Scientist: We have a nanobody designed against a phage protein, with each chain numbered sequentially.

Target: MKKVIVFFNSESAVVVSVMKSITTIIREYPNGEKAHLQIMSAGFPSLTGDHKIVHVASDRDVTSEEIIAAASKLFK

Starting nanobody: QVQLVESGGGVVQTGDSLMLSCTVSGHTSGIKVMGWFRQTPRKQREFVAAIDVRSGVEIYGNSVKGRFTVSRDNAKNMVYLRMNSLKPEDTAVYFCAVGNRSILLLYRESYWDYWGQGTQVTVSS

In silico complex, binder last:
Amino acid sequence: MKKVIVFFNSESAVVVSVMKSITTIIREYPNGEKAHLQIMSAGFPSLTGDHKIVHVASDRDVTSEEIIAAASKLFK
Amino acid sequence: QVQLVESGGGVVQTGDSLMLSCTVSGHTSGIKVMGWFRQTPRKQREFVAAIDVRSGVEIYGNSVKGRFTVSRDNAKNMVYLRMNSLKPEDTAVYFCAVGNRSILLLYRESYWDYWGQGTQVTVSS
């Protein structure tokens, strides 16, 4: 299983767990349209020297700062 | 205008490592992300990896699964792709790209403003 931070429909980011083989997150908008969100891996330069990897999927543009913030909040 | 020149491609064996380099020149002050795509004859261009120039945050496509590392040298305006444990399915033309937005939803080619001409990587079994 792997955890994926999902940015969808301008809602607050959420974490889901999926099988490691899964490459896309499927979501549905309120109007019934489906979105296929590619799962990507984000690597962080660590202040402590550790290289951290998180999984992300999004229906919108996200900045590096948004990914950092979501990871810090959701994995505390 | 921005000009990108890839180098480091070639023919290697399964299991080998290879490092691609991309030199970025011209009006580079607006560049905020640098990255790599690849294309095989039968597929659309596939996102490989990218790096945010300021924050250093890296993004990887799912197909490279910890085997590839993107890095950059801001002083030289270069971006690199280190490819380890190469497989025949990594055979492709690899393209360097840069964009002027600090956006990390990067599988969309339309977010990238400038592209190199590509370098061939061929992995023999």

How does it sit?

Colleague: Structures and binding changes here all come from computer prediction, without laboratory measurement. The binder's CDR2 and adjoining framework lie along the target's Met40–Phe44 strand and reach its helix at Ser64 and Ile68. CDR3 meets the target's Arg60–Asp61 loop, Ile67 and Met40. Each round is compared with the parent, the best design so far.

Scientist: The first round makes p.Ser55Thr and p.Ser102Pro in the binder. Ser55 hydrogen-bonds to target Ser64; Ser102 only grazes target Val62 and Thr63. Is the interaction likely to be reinforced?

Colleague: Yes, likely reinforced, so this becomes the parent. Thr55 keeps the bond and adds packing on Ser64, while Pro102 rests against target Asp61 and Thr63. Either could help.

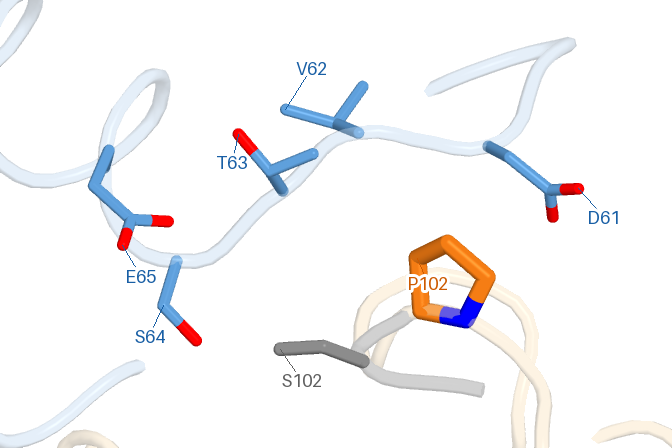
Substitution p.Ser102Pro beside target Asp61 to Glu65, with the old side chain gray, the new orange and target residues blue. Dashes in these pictures mark polar contacts in a single prediction; the discussion ignores those that don't recur across predictions.

Scientist: Next come p.Arg54Asn, p.Leu104Pro and p.Tyr111Lys. Arg54 forms a salt bridge with target Glu65, Leu104 now contacts target Phe7, Val56, Ser58 and Val62, and Tyr111 brushes target Asp61. Are these deleterious?

Colleague: Yes, predicted deleterious. Asn54 loses steady contact, and Pro104 meets only Asp61. Lys111's new salt bridge to Asp61 apparently cannot compensate.

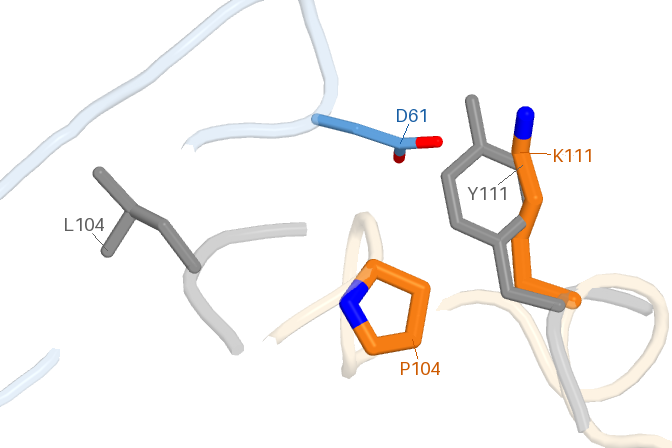
Substitutions p.Leu104Pro and p.Tyr111Lys near target Asp61, with the old binder overlaid on the new pose.

Scientist: CDR2's Glu58 lies against target Gly43, pairs backbones with it, and hydrogen-bonds to target His51. With p.Glu58Lys, would the complex be more or less stable?

Colleague: Less stable, by prediction. Lysine keeps only the backbone bond. Lost packing or the reversed charge may be responsible.

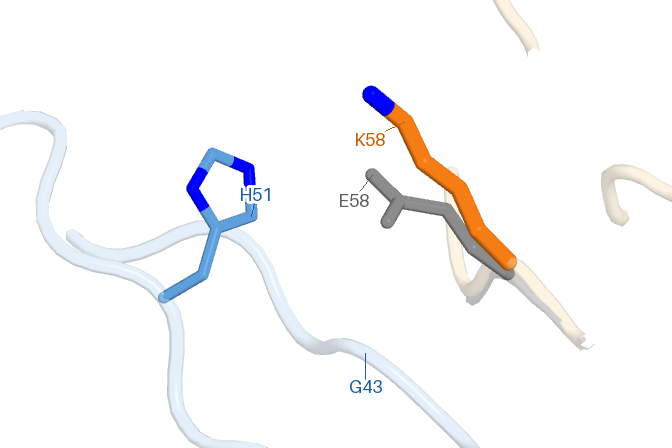
Substitution p.Glu58Lys near target Gly43 and His51.

Scientist: Would p.Glu58Asn with p.Ile59His compromise the hold? Besides those Glu58 contacts, the parent has Ile59 against target Met40 and Ala42.

Colleague: Yes, likely severely. The prediction cannot place the binder reliably. Polar histidine may suit that nonpolar patch poorly, but the substitutions cannot be separated.

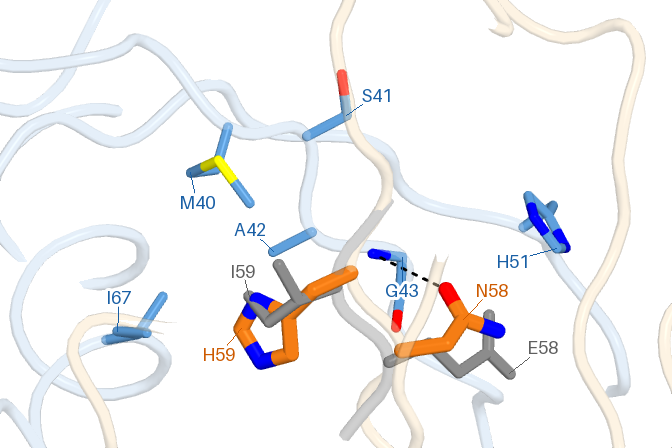
Substitutions p.Glu58Asn and p.Ile59His by target Met40 to Gly43 and His51.

Scientist: CDR3's Tyr107 leans on target Gln38 and Met40. Is p.Tyr107Ile likely to reinforce the interaction?

Colleague: No, it is likely left as is, and the parent stays. Isoleucine retains Met40. The Gln38 contact and binder Arg101's salt bridge to target Asp61 go, so both seem dispensable.

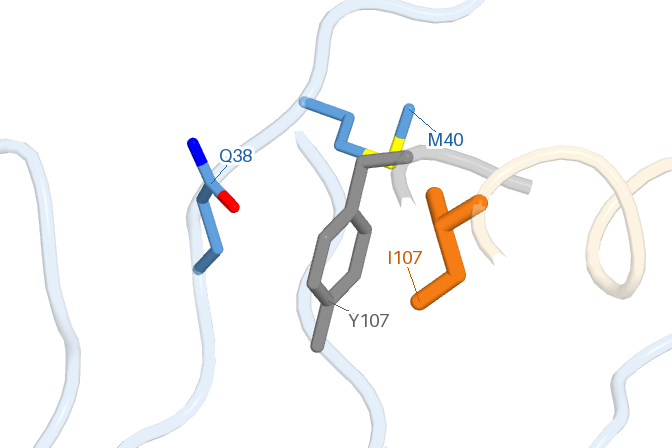
Substitution p.Tyr107Ile near target Gln38 and Met40.

Scientist: Are p.Ile59Val and p.Leu104Val deleterious? They shorten the side chains on target Met40 and Ala42, and on the patch around target Phe7.

Colleague: Yes, the pair is predicted deleterious. Val59 keeps its partners; Val104 loses Phe7 but gains target Asp61 and Ile67. Binder Glu58 stops packing on target Gly43. Shorter chains may fit less snugly.

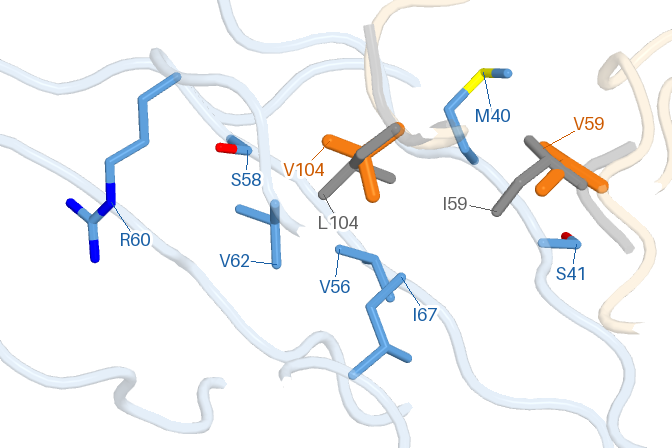
Substitutions p.Leu104Val and p.Ile59Val among target Met40, Val56, Val62 and Ile67.

Scientist: Return to Glu58, which touches target Gly43 and His51. Would p.Glu58Met make the complex more or less stable?

Colleague: About equally stable in the prediction, so the parent stays. Methionine drops the His51 bond but keeps both Gly43 contacts and reaches target Phe44. Packing apparently can stand in for the acid.

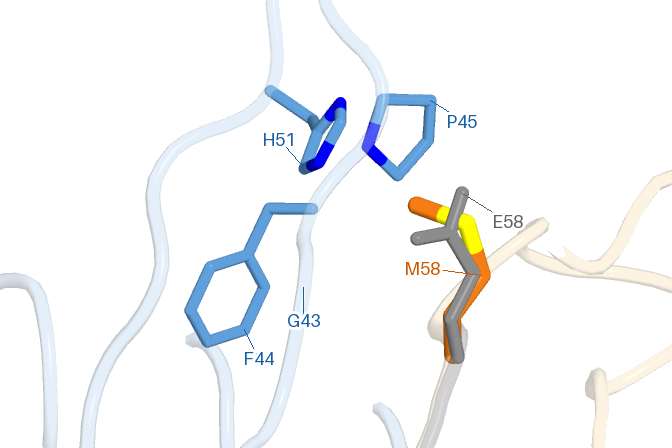
Substitution p.Glu58Met near target Gly43, Phe44 and His51.

Scientist: Would p.Val57Ser with p.Leu105Glu compromise the hold? Val57 nestles against target Phe44, Ser64 and Ile68; Leu105 against target Arg60 and Asp61.

Colleague: Yes, likely drastically, and no dependable binding arrangement emerges. Serine gives up hydrophobic bulk and glutamate brings negative charge toward Asp61; either could be at fault.

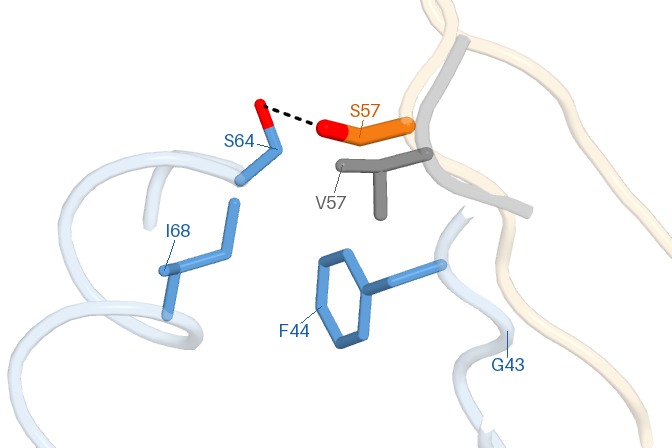
Substitution p.Val57Ser near target Gly43, Phe44, Ser64 and Ile68.

Scientist: CDR3's Leu106 has no lasting target contact. Is p.Leu106Arg likely to reinforce the interaction?

Colleague: Yes, likely reinforced, giving a new parent. Arginine lies along target Ser58, Asp59 and Arg60 and hydrogen-bonds to Asp59's backbone, plausibly anchoring CDR3. The loop resettles: binder Leu104 pairs backbones with target Val62, while binder Arg101 and Pro102 leave target Asp61.

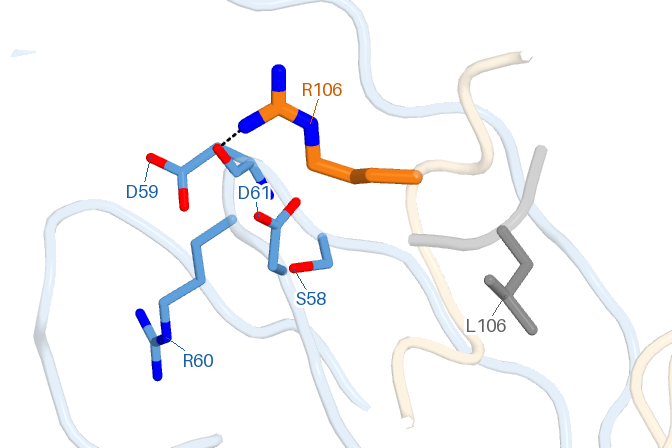
Substitution p.Leu106Arg along target Ser58 to Asp61, with the old binder overlaid on the new pose.

Scientist: Is p.Arg106Lys, replacing that arginine on the target's Asp59 loop, deleterious?

Colleague: Yes, predicted deleterious. Lysine touches target Asp59, Arg60 and Asp61 but misses the backbone bond, and binder Leu105 loses its backbone pairing with target Val62. Positive charge alone seems insufficient.

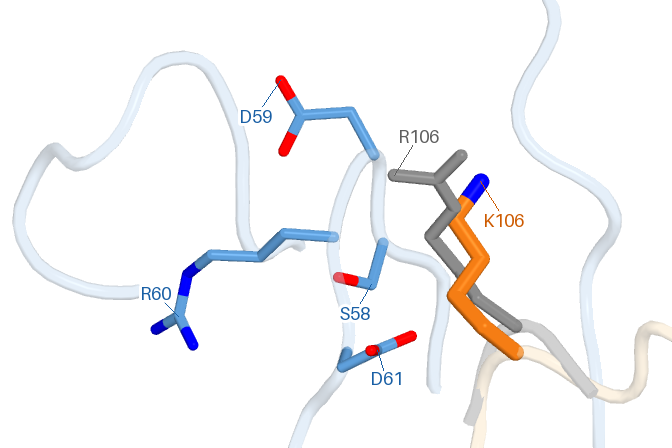
Substitution p.Arg106Lys along target Ser58 to Asp61.

Scientist: CDR2's Asp52 sits against target Ser64 and hydrogen-bonds to it. More or less stable with p.Asp52Gln?

Colleague: The modelled complex is much less stable. Glutamine keeps both contacts, but binder Thr55, Leu105 and Arg106 each lose some packing. Its extra length may displace them.

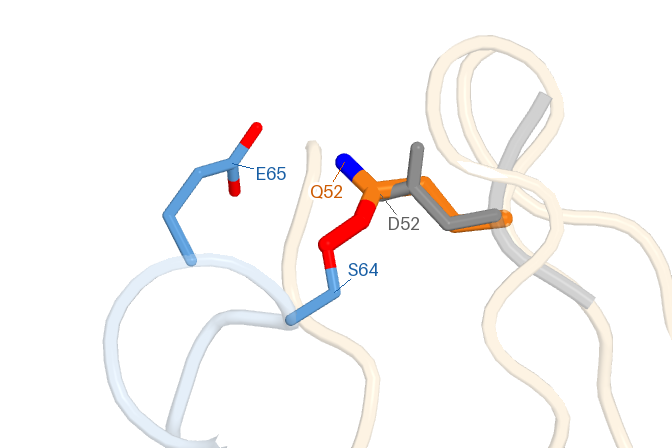
Substitution p.Asp52Gln near target Ser64 and Glu65.

Scientist: Would p.Leu104Pro with p.Arg106Gly compromise the hold? Leu104 bonds to target Val62's backbone and touches target Ser64; Arg106 grips the target's Asp59 loop.

Colleague: Yes, likely compromising it. Neither replacement keeps steady contact. Proline cannot donate a backbone hydrogen bond and glycine has no side chain, so both may contribute.

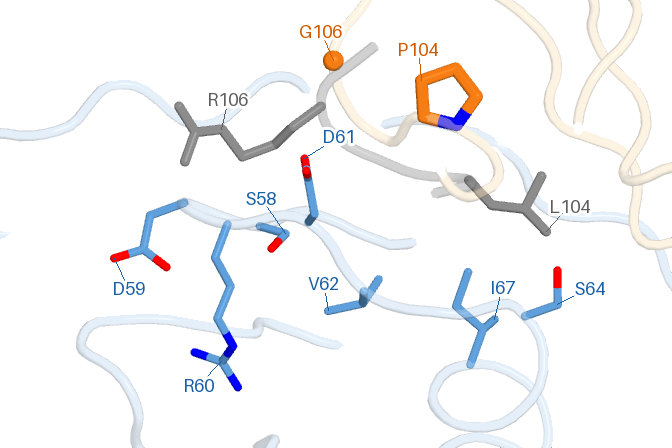
Substitutions p.Arg106Gly and p.Leu104Pro near target Ser58 to Val62, Ser64 and Ile67.

Scientist: Thr55 hydrogen-bonds to target Ser64 and now rests on both it and target Ile68. Is the reversion p.Thr55Ser likely to reinforce the interaction?

Colleague: No, it likely undermines it. Serine keeps the bond but none of the packing, suggesting that threonine's methyl group matters.

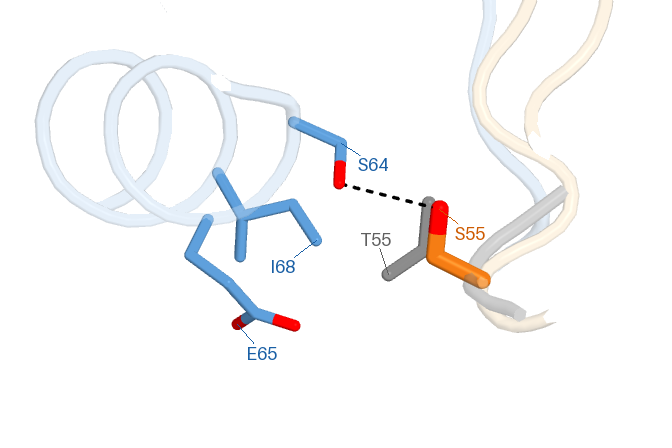
Substitution p.Thr55Ser near target Ser64, Glu65 and Ile68.

Scientist: Is p.Leu104Asn deleterious, given that leucine's contacts with target Val62 and Ser64?

Colleague: Yes, predicted deleterious. Asparagine touches only target Asp61. The backbone bonds from binder positions 104 and 105 to Val62 vanish, as does binder Asp52's bond to Ser64. Leucine's nonpolar bulk probably helps seat the loop.

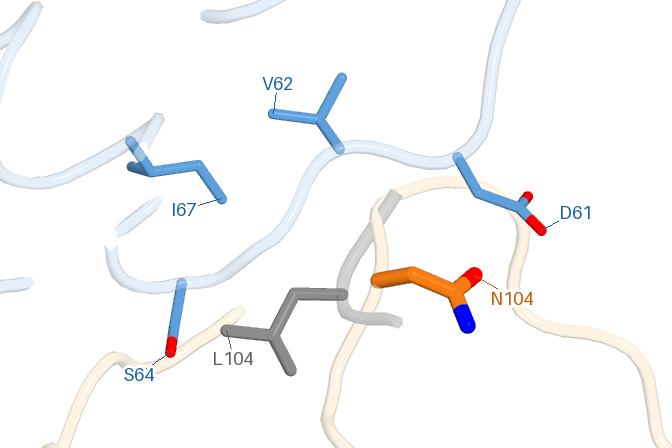
Substitution p.Leu104Asn near target Asp61, Val62, Ser64 and Ile67.

Scientist: Consider p.Thr55Glu with p.Ile103Ala. Thr55 engages target Ser64 and Ile68, and Ile103 leans on target Asp61. More or less stable?

Colleague: Far less stable, by prediction. Both still pack on those residues, but Glu55 lacks the Ser64 bond and binder Arg106 releases target Asp59. Repulsion from target Glu65 is possible, though the alanine may share the blame.

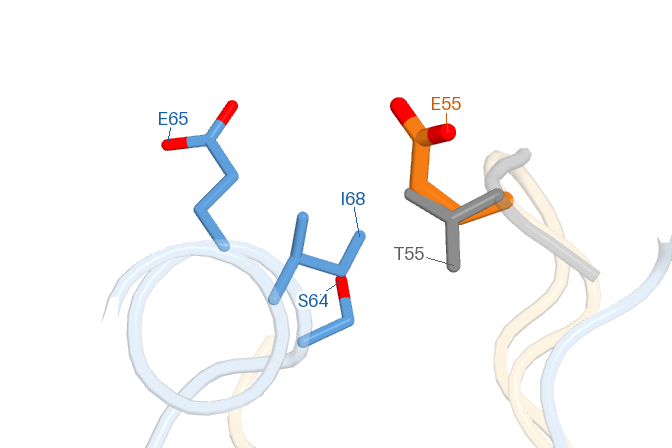
Substitution p.Thr55Glu near target Ser64, Glu65 and Ile68.

Scientist: Would p.Asp52Glu, p.Ile103Tyr and p.Leu105Asp compromise the hold? Asp52 meets target Ser64, and Ile103 target Asp61. Leu105 now sits among target Phe7, Met40, Val56, Ser58, Val62 and Ile67.

Colleague: Yes, likely severely. Glu52 keeps Ser64 and Tyr103 adds target Thr63, but Asp105 retains only Val62, and binder Arg106 loses target Asp59 and Arg60. An acid facing that hydrophobic patch is a plausible cause, as is the longer residue at 52.

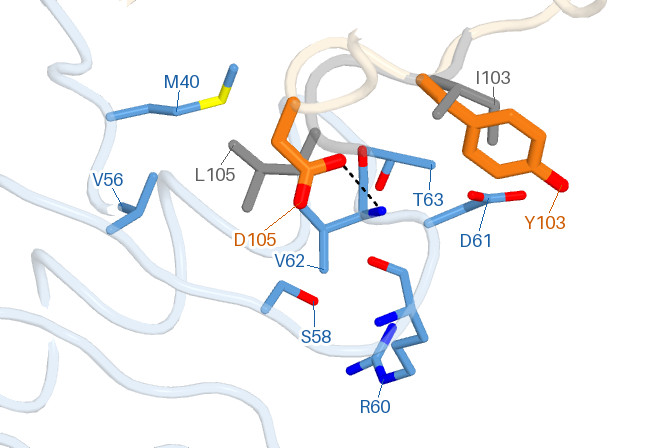
Substitutions p.Leu105Asp and p.Ile103Tyr near target Met40, Val56 and Arg60 to Thr63.

Scientist: Take p.Asp52Ser, p.Tyr107Gln and p.Tyr111Asn. Asp52 bonds to and packs against target Ser64, Tyr111 does likewise with target Asp61, and Tyr107 touches target Met40. Is the interaction likely to be reinforced?

Colleague: Yes, likely reinforced, and all three are kept. Ser52 retains the hydrogen bond, Gln107 retains Met40, and Asn111 scarcely reaches Asp61. Binder Thr55 gains packing on target Glu65. A smaller residue at 52 may ease the fit, but the contacts do not clearly explain the gain.

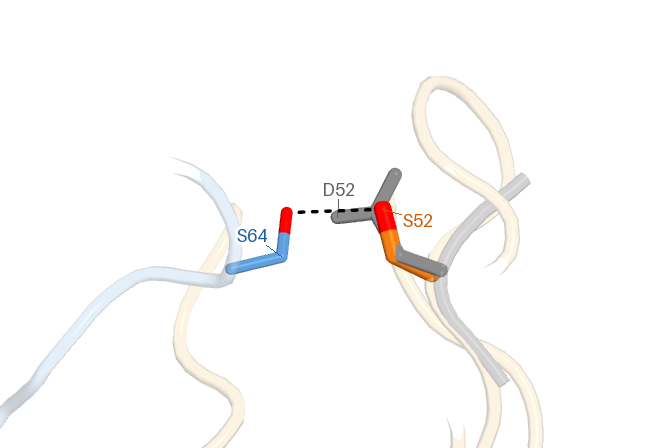
Substitution p.Asp52Ser beside target Ser64.

Scientist: Which design is best overall?

Colleague: That one, carrying p.Asp52Ser, p.Ser55Thr, p.Ser102Pro, p.Leu106Arg, p.Tyr107Gln and p.Tyr111Asn. It is predicted to bind far better than the start, with moderate confidence in its interface.

Final nanobody: QVQLVESGGGVVQTGDSLMLSCTVSGHTSGIKVMGWFRQTPRKQREFVAAISVRTGVEIYGNSVKGRFTVSRDNAKNMVYLRMNSLKPEDTAVYFCAVGNRPILLRQRESNWDYWGQGTQVTVSS

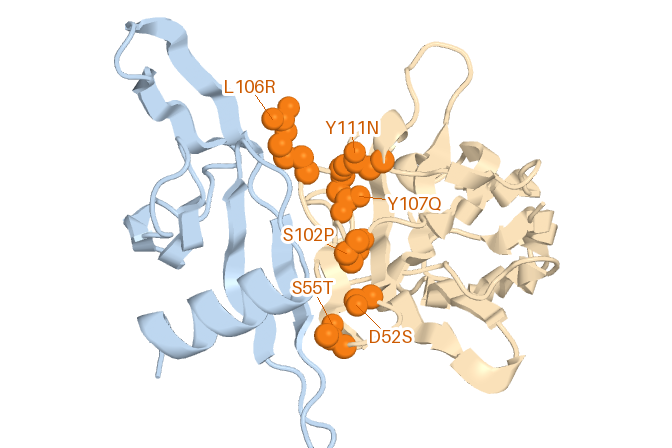
The final complex, target pale blue and binder pale orange, with side chains that differ from the start as orange spheres.

Scientist: What does this target want from a binder?

Colleague: Against its helix, the predictions favor a short hydrogen-bonding residue at binder position 52 and threonine at 55, both engaging target Ser64. Along its strand, they favor keeping hydrophobic Val57 and Ile59, with glutamate or methionine at 58 lying on target Gly43. In CDR3, they favor leucines at 104 and 105, pairing backbones with target Val62 beside its hydrophobic patch, and arginine at 106, bonding to target Asp59's backbone. Position 107 appears tolerant.

They disfavor glutamine at 52, serine at 55, lysine at 58 or 106, and asparagine at 104. Acids at 55 or 105, proline or valine at 104, and polar residues at 57 or 59 also look risky, though those appear only alongside other substitutions.